# Mutations in a minibinder against an IrrE N-terminal-like domain

A tryptophan, with its broad indole ring and single hydrogen-bond donor, is the most distinctive residue of the site considered here. It lies on a strand of the target, an IrrE N-terminal-like domain-containing protein from Bacillota, among aromatic, aliphatic and acidic side chains.

Target sequence: MQRRGSMPDRLFELAAQERIKIEYWEFAPPLLAVYTCLEGMPPVIGLDVSLSQNPRSLRCILAEELGHHFTTAGYATPRTYFHYANRLLLSKSEDQALRWAANYLIPATALRHAIDKGIQKEELADHFNVTKQLLRFRLKLLKQEG

Starting minibinder, 77 residues: GRTVTARVTVIRQDDDYATVSVTLEDGSVLPLFLRYDPARDAFRGVAKDLRTGRRYEVVATPEELARGTVDVEITEL

Folding the sequences together gives this model.
Amino acid sequence: MQRRGSMPDRLFELAAQERIKIEYWEFAPPLLAVYTCLEGMPPVIGLDVSLSQNPRSLRCILAEELGHHFTTAGYATPRTYFHYANRLLLSKSEDQALRWAANYLIPATALRHAIDKGIQKEELADHFNVTKQLLRFRLKLLKQEG
Amino acid sequence: GRTVTARVTVIRQDDDYATVSVTLEDGSVLPLFLRYDPARDAFRGVAKDLRTGRRYEVVATPEELARGTVDVEITEL
């Protein structure tokens, strides 16, 4: 029996609070998403249509696009940030957005609590409902925080 | 800002959005997500050349995009 009427993800609610329009779009590979803000228009986050088939990836990518929104609030408009599949290195803006997303989805206190409760490293991504890639990034951040 | 000529190639378009490639004179190809701005009757977007950090505002009318490939003047930001 399939569940229905699940609560909206907090990320979609946050985007709505920020007056960001979310659109599903068929991008050309390797593009998976975009955050774009143009003068005189509300921001848009475009999400590749394939992401609807992978809710965990969608969640992590949407959080990163919101990260661009929040970490560039003082930047000049207009601006655009693409999310590429198979990126090898993070630009400064990608790193900032991903730090925001990792801290939002995996807050430091919640992460420490999960570890203290004995949740094993290989189970943490499932516990936080995030990709393994985002979890690894988050654990790297925790190590740097000391 | 300064203007340069670039070739815009449409990948996908509907009434509200377009995905395009922007080819600069030096051969660099930049992806771009355009949004239709009814106030200007034009699709607008910003591209960034990751090699140089330069940013460009691209403005193209629906008629220009309907050609599929068009040379346009774009503005360096």
């Amino acid at each position: 029996m399939q569940r229905r009427g699940s609560m909206p993800d907090r990320l979609f609610e946050l985007a709505a609070q920020e007056r960001i329009k979310i659109e599903y779009w068929e991008f050309a590979p390797p593009l998976l998403a975009v955050y774009t803000c143009l003068e005189g228009m509300p921001p848009v986050i475009g999400l590749d249509v394939s992401l609807s088939q992978n809710p965990r990836s969608l969640r992590c990518i949407l959080a990163e696009e919101l990260g661009h929104h929040f970490t560039t609030a003082g930047y000049a408009t207009p601006r655009t940030y693409f999310h590429y599949a198979n990126r090898l290195l993070l630009s400064k803006s990608e790193d900032q957005a991903l730090r925001w997303a990792a801290n939002y989805l995996i807050p430091a206190t919640a992460l420490r609590h999960a570890i203290d409760k004995g949740i094993q490293k290989e189970e943490l991504a499932d516990h936080f409902n995030v990709t393994k890639q985002l979890l690894r990034f988050r654990l790297k951040l925790l190590k740097q925080e000391g | 800002g300064r203007t340069v000529t670039a070739r815009v190639t449409v990948i996908r378009q509907d009434d509200d959005y377009a995905t395009v490639s922007v080819t600069l004179e030096d051969g660099s190809v930049l992806p771009l997500f355009l949004r239709y701005d009814p106030a200007r009757d034009a699709f607008r977007g910003v591209a960034k050349d990751l090699r140089t950090g330069r940013r460009y505002e691209v403005v193209a009318t629906p008629e220009e995009l309907a050609r599929g490939t068009v040379d346009v003047e774009i503005t360096e930001l």

All structures and binding outcomes described here are computed predictions, and none has been measured experimentally. Each variant mutates the working design, meaning the best binder so far, and is compared with it.

## D14H

D14, in a binder loop, rests against target W25. Histidine here is predicted to destabilize the complex severely, so aspartate stays. H14 still touches W25, leaving the loss unexplained by contacts, though aspartate's charge or its effect on loop shape may matter.

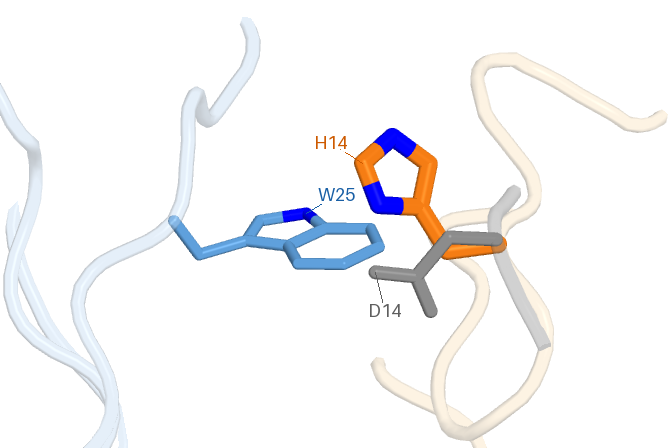
D14H beside target W25, with the old side chain in gray, the new one in orange and the target in blue. Each close-up shows one of several predicted models, with close polar atoms joined by dashes; the discussion ignores those that don't recur across predictions.

## R35L

On the binder's third strand, R35 lies against target T36, L38, M41 and V44 and hydrogen-bonds to the backbone of P42. The leucine variant is a better predicted binder and becomes the working design. L35 gives up the hydrogen bond but keeps the packing. This largely nonpolar patch probably accommodates a compact hydrocarbon more readily than a charged group.

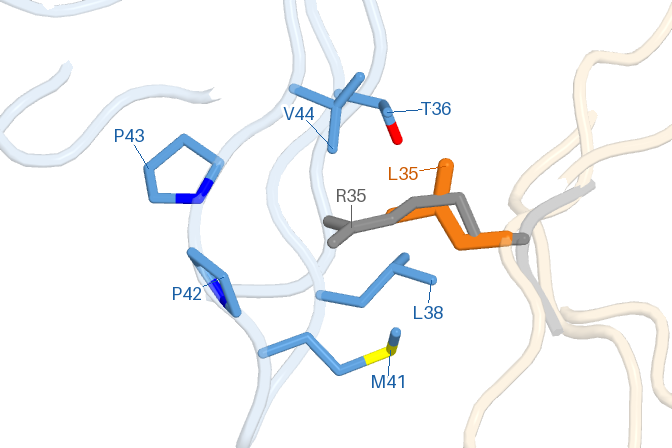
R35L among target T36, L38, M41, P42, P43 and V44.

## P31V and L35V

Both mutations fall on the third strand, where P31 grazes target F82 and Y84 and L35 covers the nonpolar patch. Computed binding is essentially unchanged, and neither is kept. V31 grazes only F82. The shorter V35 loses target T36, which binder F33 picks up, perhaps in compensation.

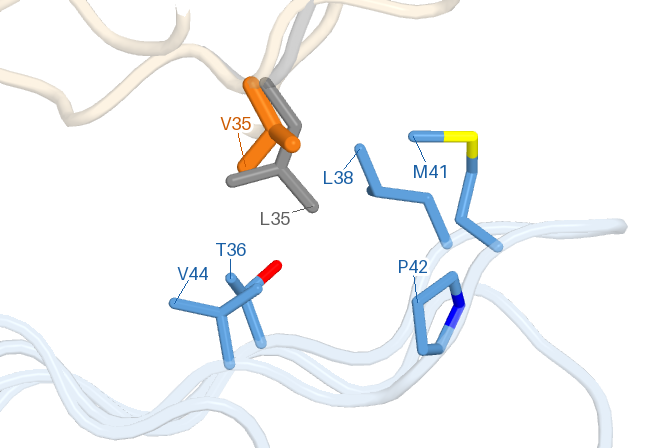
L35V with target T36, L38, M41, P42 and V44.

## R12N

R12, on the first strand, lies along target W25 and E26 and forms a salt bridge with the latter. Asparagine is expected to make little difference, and arginine remains. N12 still meets W25 and hydrogen-bonds to the E26 backbone, suggesting that the salt bridge is replaceable.

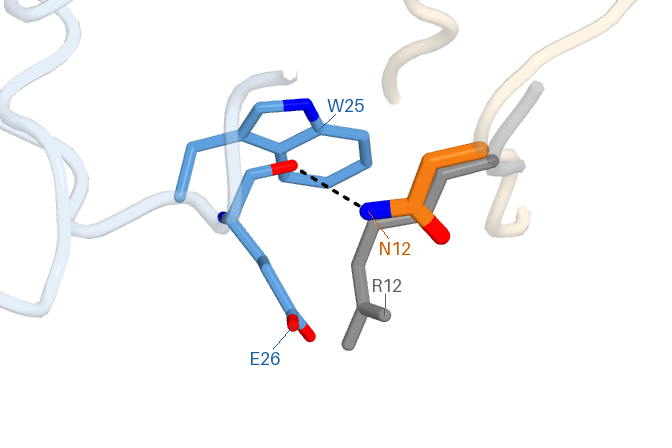
R12N beside target W25 and E26.

## T19I and L35V

T19, on the second strand, hydrogen-bonds to target W25, while L35 sits in the nonpolar patch. Mutating them to isoleucine and valine lowers computed binding, and both are dropped. I19 touches target W25 and F27 without the hydrogen bond, and V35 again cedes T36 to binder F33. Since L35V was tolerated alongside P31V, T19I is the likelier cause, although it is not tested alone.

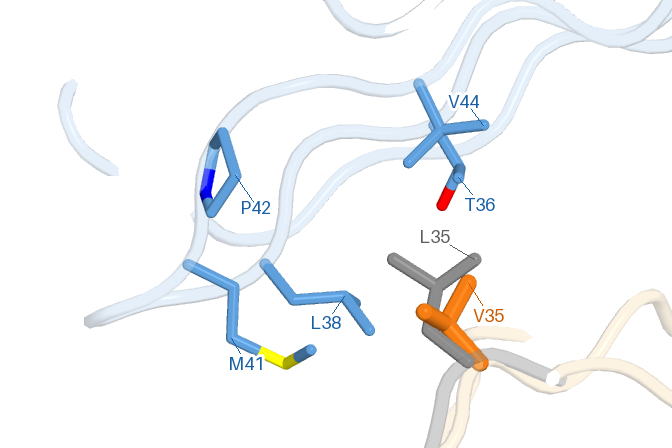
L35V surrounded by target T36, L38, M41, P42 and V44.

## L35I

Isoleucine replaces the leucine that contacts target T36, L38, M41 and V44. Predicted binding holds level, so leucine stays. I35 reaches the same residues, and binder F33 also meets T36. The patch appears to accept either branching pattern.

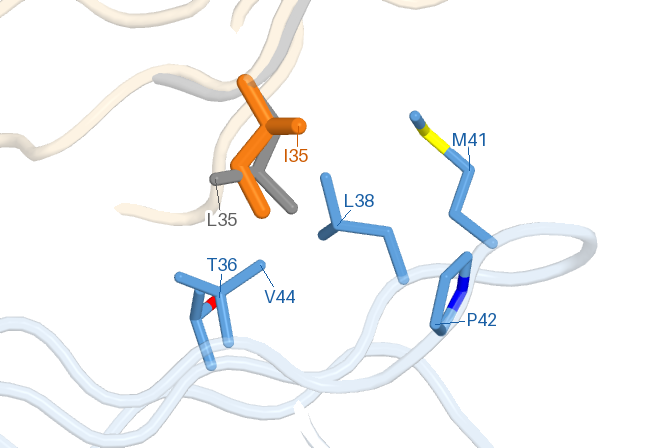
L35I against target T36, L38, M41, P42 and V44.

## F33Y

F33, on the third strand, nestles among target W25, F27 and V34. Tyrosine is expected to hurt greatly and is not retained. The variant cannot be placed reliably on the target, so its contacts are unknown. Plausibly, the added hydroxyl finds neither room nor a partner in these hydrophobic surroundings.

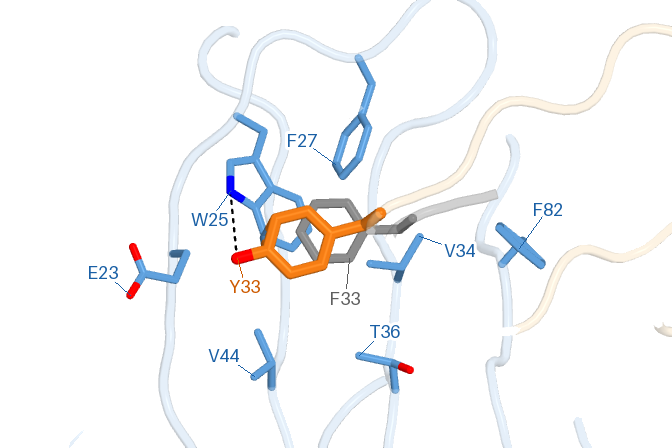
F33Y with nearby target residues, including W25, F27, V34 and F82.

## L35F

An aromatic ring replaces the leucine facing target T36, L38, M41 and V44. The result is a far poorer predicted binder, and L35 remains. No dependable binding arrangement emerges. Given the tolerance for isoleucine, phenylalanine is probably too bulky or rigid for the patch.

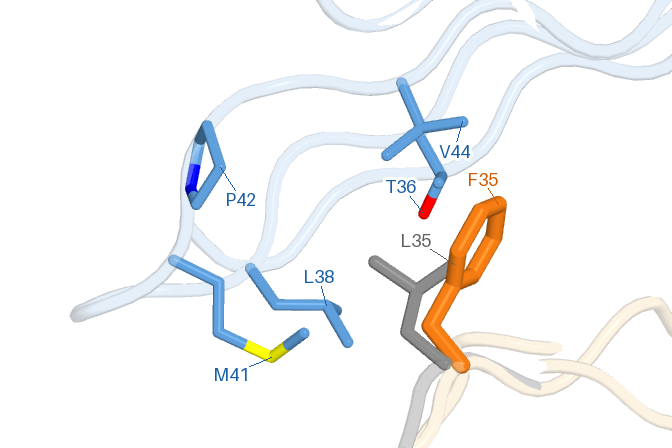
L35F near target T36, L38, M41, P42 and V44.

## L32A

L32, on the third strand, only brushes target F82. Shortening it to alanine is predicted to stabilize the complex, and the mutation joins the working design. A32 remains marginal to F82, while binder L50 gains contact with target Y84. The benefit may come indirectly from altered packing, since the contacts at position 32 do not explain it.

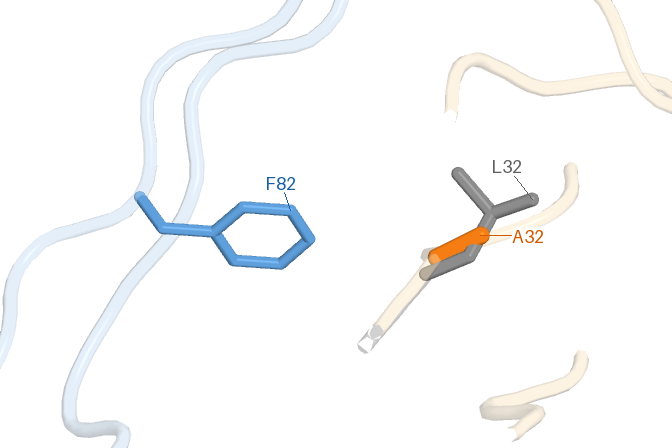
L32A beside target F82.

## T19E

Glutamate replaces the threonine that hydrogen-bonds to target W25. Computed binding falls sharply, and the working design keeps T19. E19 reaches target F27 and the A28 backbone, but the binder shifts: its R12 and D14 leave W25, and its Y17 loses a hydrogen bond to target E23. The new contacts apparently cost more than they supply.

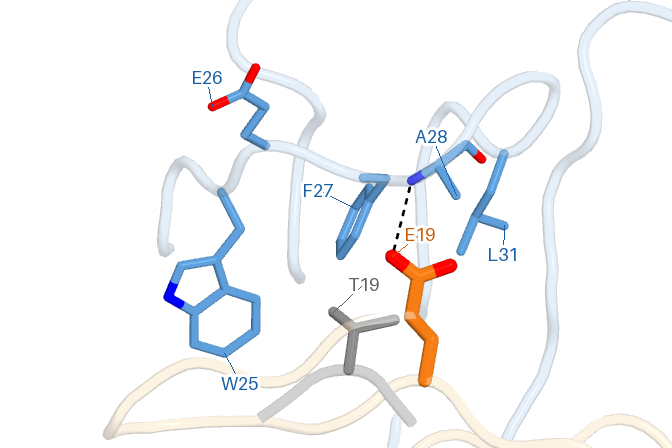
T19E with target W25, E26, F27, A28 and L31.

## A32T and F33S

A32 skims target F82, while its neighbour F33 engages target W25, F27 and V34. Threonine and serine together are predicted to destabilize the complex greatly and are discarded. The model finds no convincing placement. Loss of the aromatic ring is a likely reason, but the two effects cannot be separated.

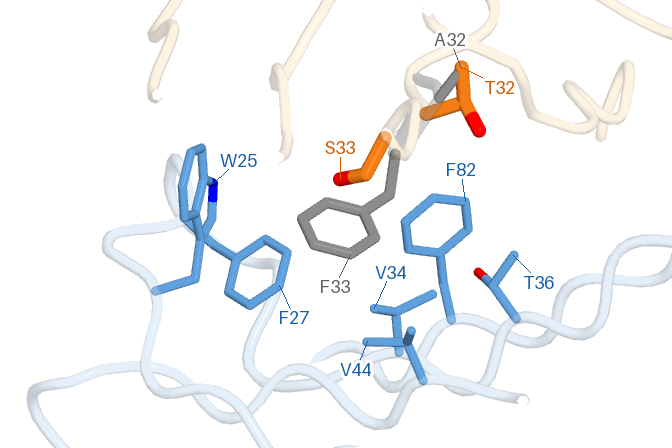
F33S and A32T laid onto the earlier design's pose, with target W25, F27, V34, T36, V44 and F82.

## V20I and L50P

V20, on the second strand, has no persistent target contact, and L50, in a loop, leans on target Y84. Isoleucine and proline leave predicted binding about where it was, and neither is adopted. I20 also lacks a steady partner and P50 still meets Y84, consistent with a largely undisturbed interface.

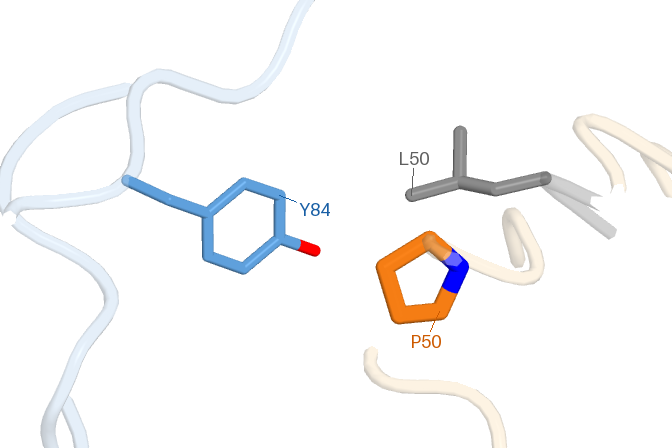
L50P beside target Y84.

## R12Y and D14N

Binder R12 and D14 both touch target W25, and R12 also pairs with target E26. The double mutation is expected to hurt and is set aside. Neither new residue holds a lasting contact. Binder D16 now meets W25, while binder Y17 leaves target E23 and V44 for E26 and F27. This rearrangement may underlie the loss, and either mutation could drive it.

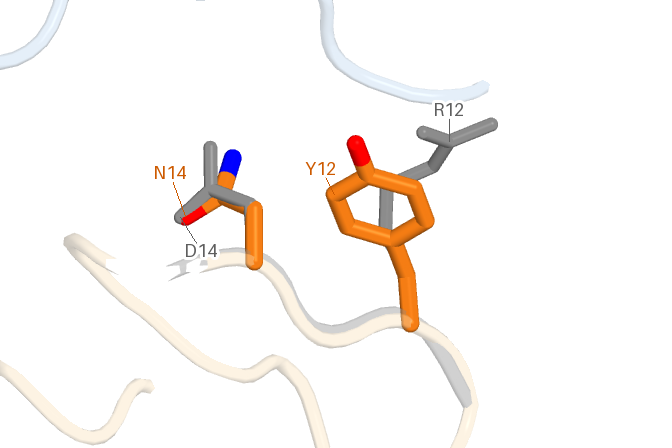
R12Y and D14N, with the old binder laid onto the new pose and no target residue close enough to draw.

## T19E and K48V

T19 hydrogen-bonds to target W25, whereas K48, on the fourth strand, has no steady partner on the target. With glutamate and valine, computed binding goes up, and both enter the working design.

V48 settles against target T80 and F82. E19 touches W25 and F27 and hydrogen-bonds to W25 and the A28 backbone. Binder I11, P31 and L50 also gain contacts with target A28, L31 and F82, respectively. Because T19E alone was strongly unfavorable in the same background, K48V makes the difference. Its nonpolar contacts may hold the binder where glutamate can reach both hydrogen-bond partners.

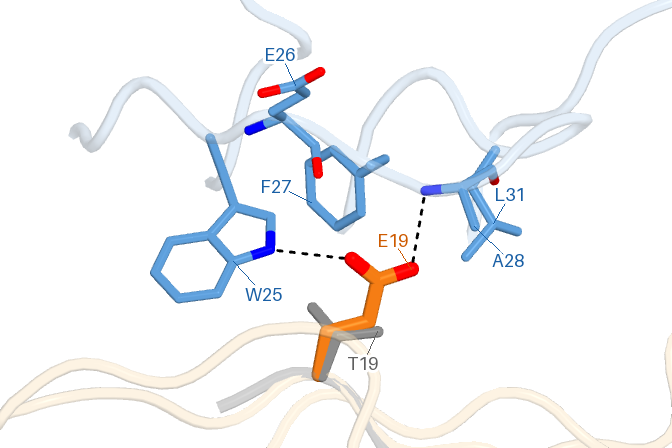
T19E among target W25, E26, F27, A28 and L31.

## R12E

This mutation reverses the charge of R12, which lies against target W25 and E26. The variant is a much poorer predicted binder, so arginine is retained. The binder docks differently, with E12 forming a salt bridge to target K121. Repulsion from E26 could explain why glutamate disrupts a position that earlier tolerated neutral asparagine.

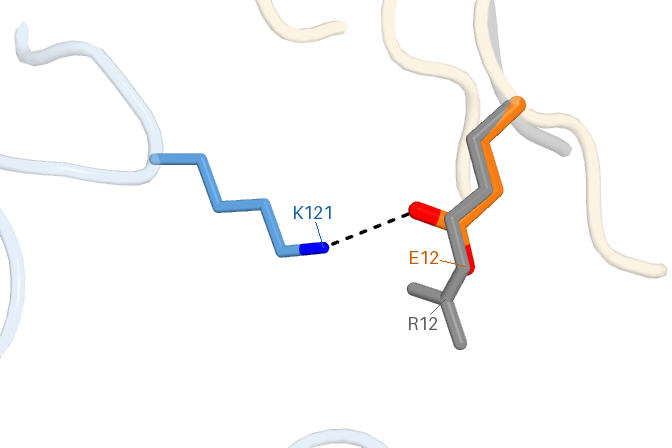
R12E and target K121, with the old binder laid onto the new pose.

## E19I

E19 contacts target W25 and F27, with hydrogen bonds to W25 and the A28 backbone. Isoleucine sends computed binding steeply down, and glutamate stays. I19 keeps only F27, binder I11 loses A28, and binder R12 and D14 lose W25. As T19I hinted, hydrogen bonding here probably helps align the binder.

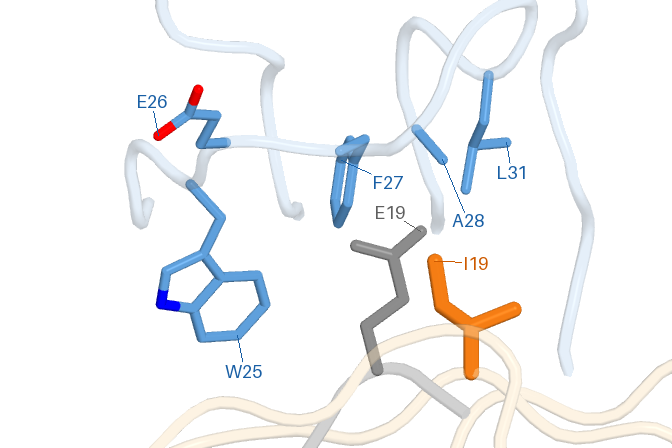
E19I with target W25, E26, F27, A28 and L31.

## V46I

V46, on the fourth strand, sits against target P78 and T80. Isoleucine is expected neither to help nor to hurt appreciably, and valine remains. I46 additionally reaches target L38 and R79, showing that wider contact need not improve a prediction.

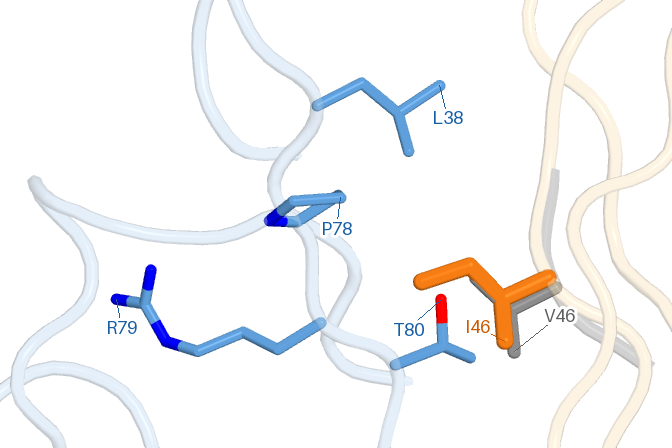
V46I among target L38, P78, R79 and T80.

## F33D

Aspartate replaces the ring now enclosed by target W25, F27, V34 and F82. It is predicted to destabilize the complex severely and is not carried forward. No reliable pose results. The mutation presumably both empties a hydrophobic pocket and introduces a charge that is costly to bury.

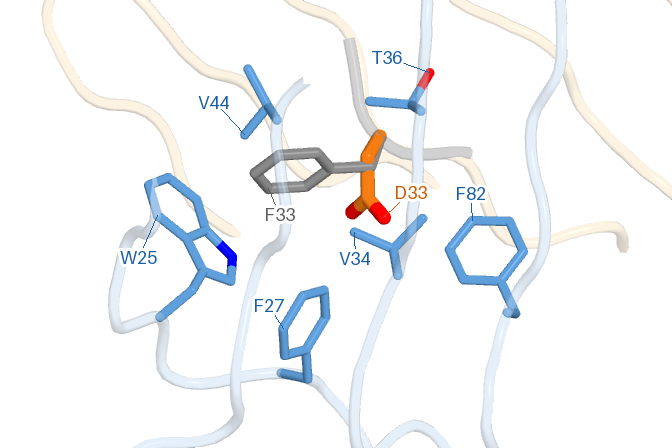
F33D laid onto the earlier design's pose, with target W25, F27, V34, T36, V44 and F82.

## The resulting design and the target's preferences

The best design combines R35L, L32A, T19E and K48V. It is a far better predicted binder than the start, and its interface is modelled with confidence.

Final sequence: GRTVTARVTVIRQDDDYAEVSVTLEDGSVLPAFLLYDPARDAFRGVAVDLRTGRRYEVVATPEELARGTVDVEITEL

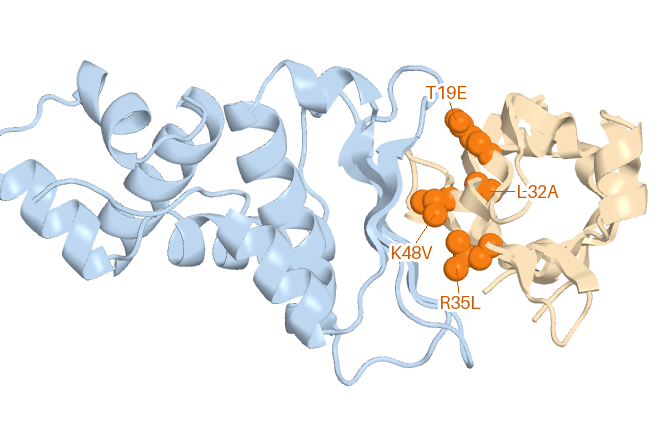
The final complex, with the target pale blue, the binder pale orange and side chains that differ from the start as orange spheres.

The predictions favor a hydrophobic centre of closely matched shape. Binder position 33 prefers phenylalanine against target W25, F27, V34 and F82. Position 35 suits a medium aliphatic side chain, leucine or isoleucine, against target T36, L38, M41 and V44. Valine at 48 extends the packing to target T80 and F82, and alanine is favored over leucine at 32.

Around target W25, the predictions favor polar binder residues: aspartate at 14, arginine or asparagine at 12, and a hydrogen-bonding side chain at 19, where glutamate is favorable only in the company of V48. Binder Y17, never mutated, bonds to target E23 in the preferred pose. The changes to avoid are polar or charged groups at 33, an aromatic ring at 35, isoleucine at 19, histidine at 14 and a negative charge at 12.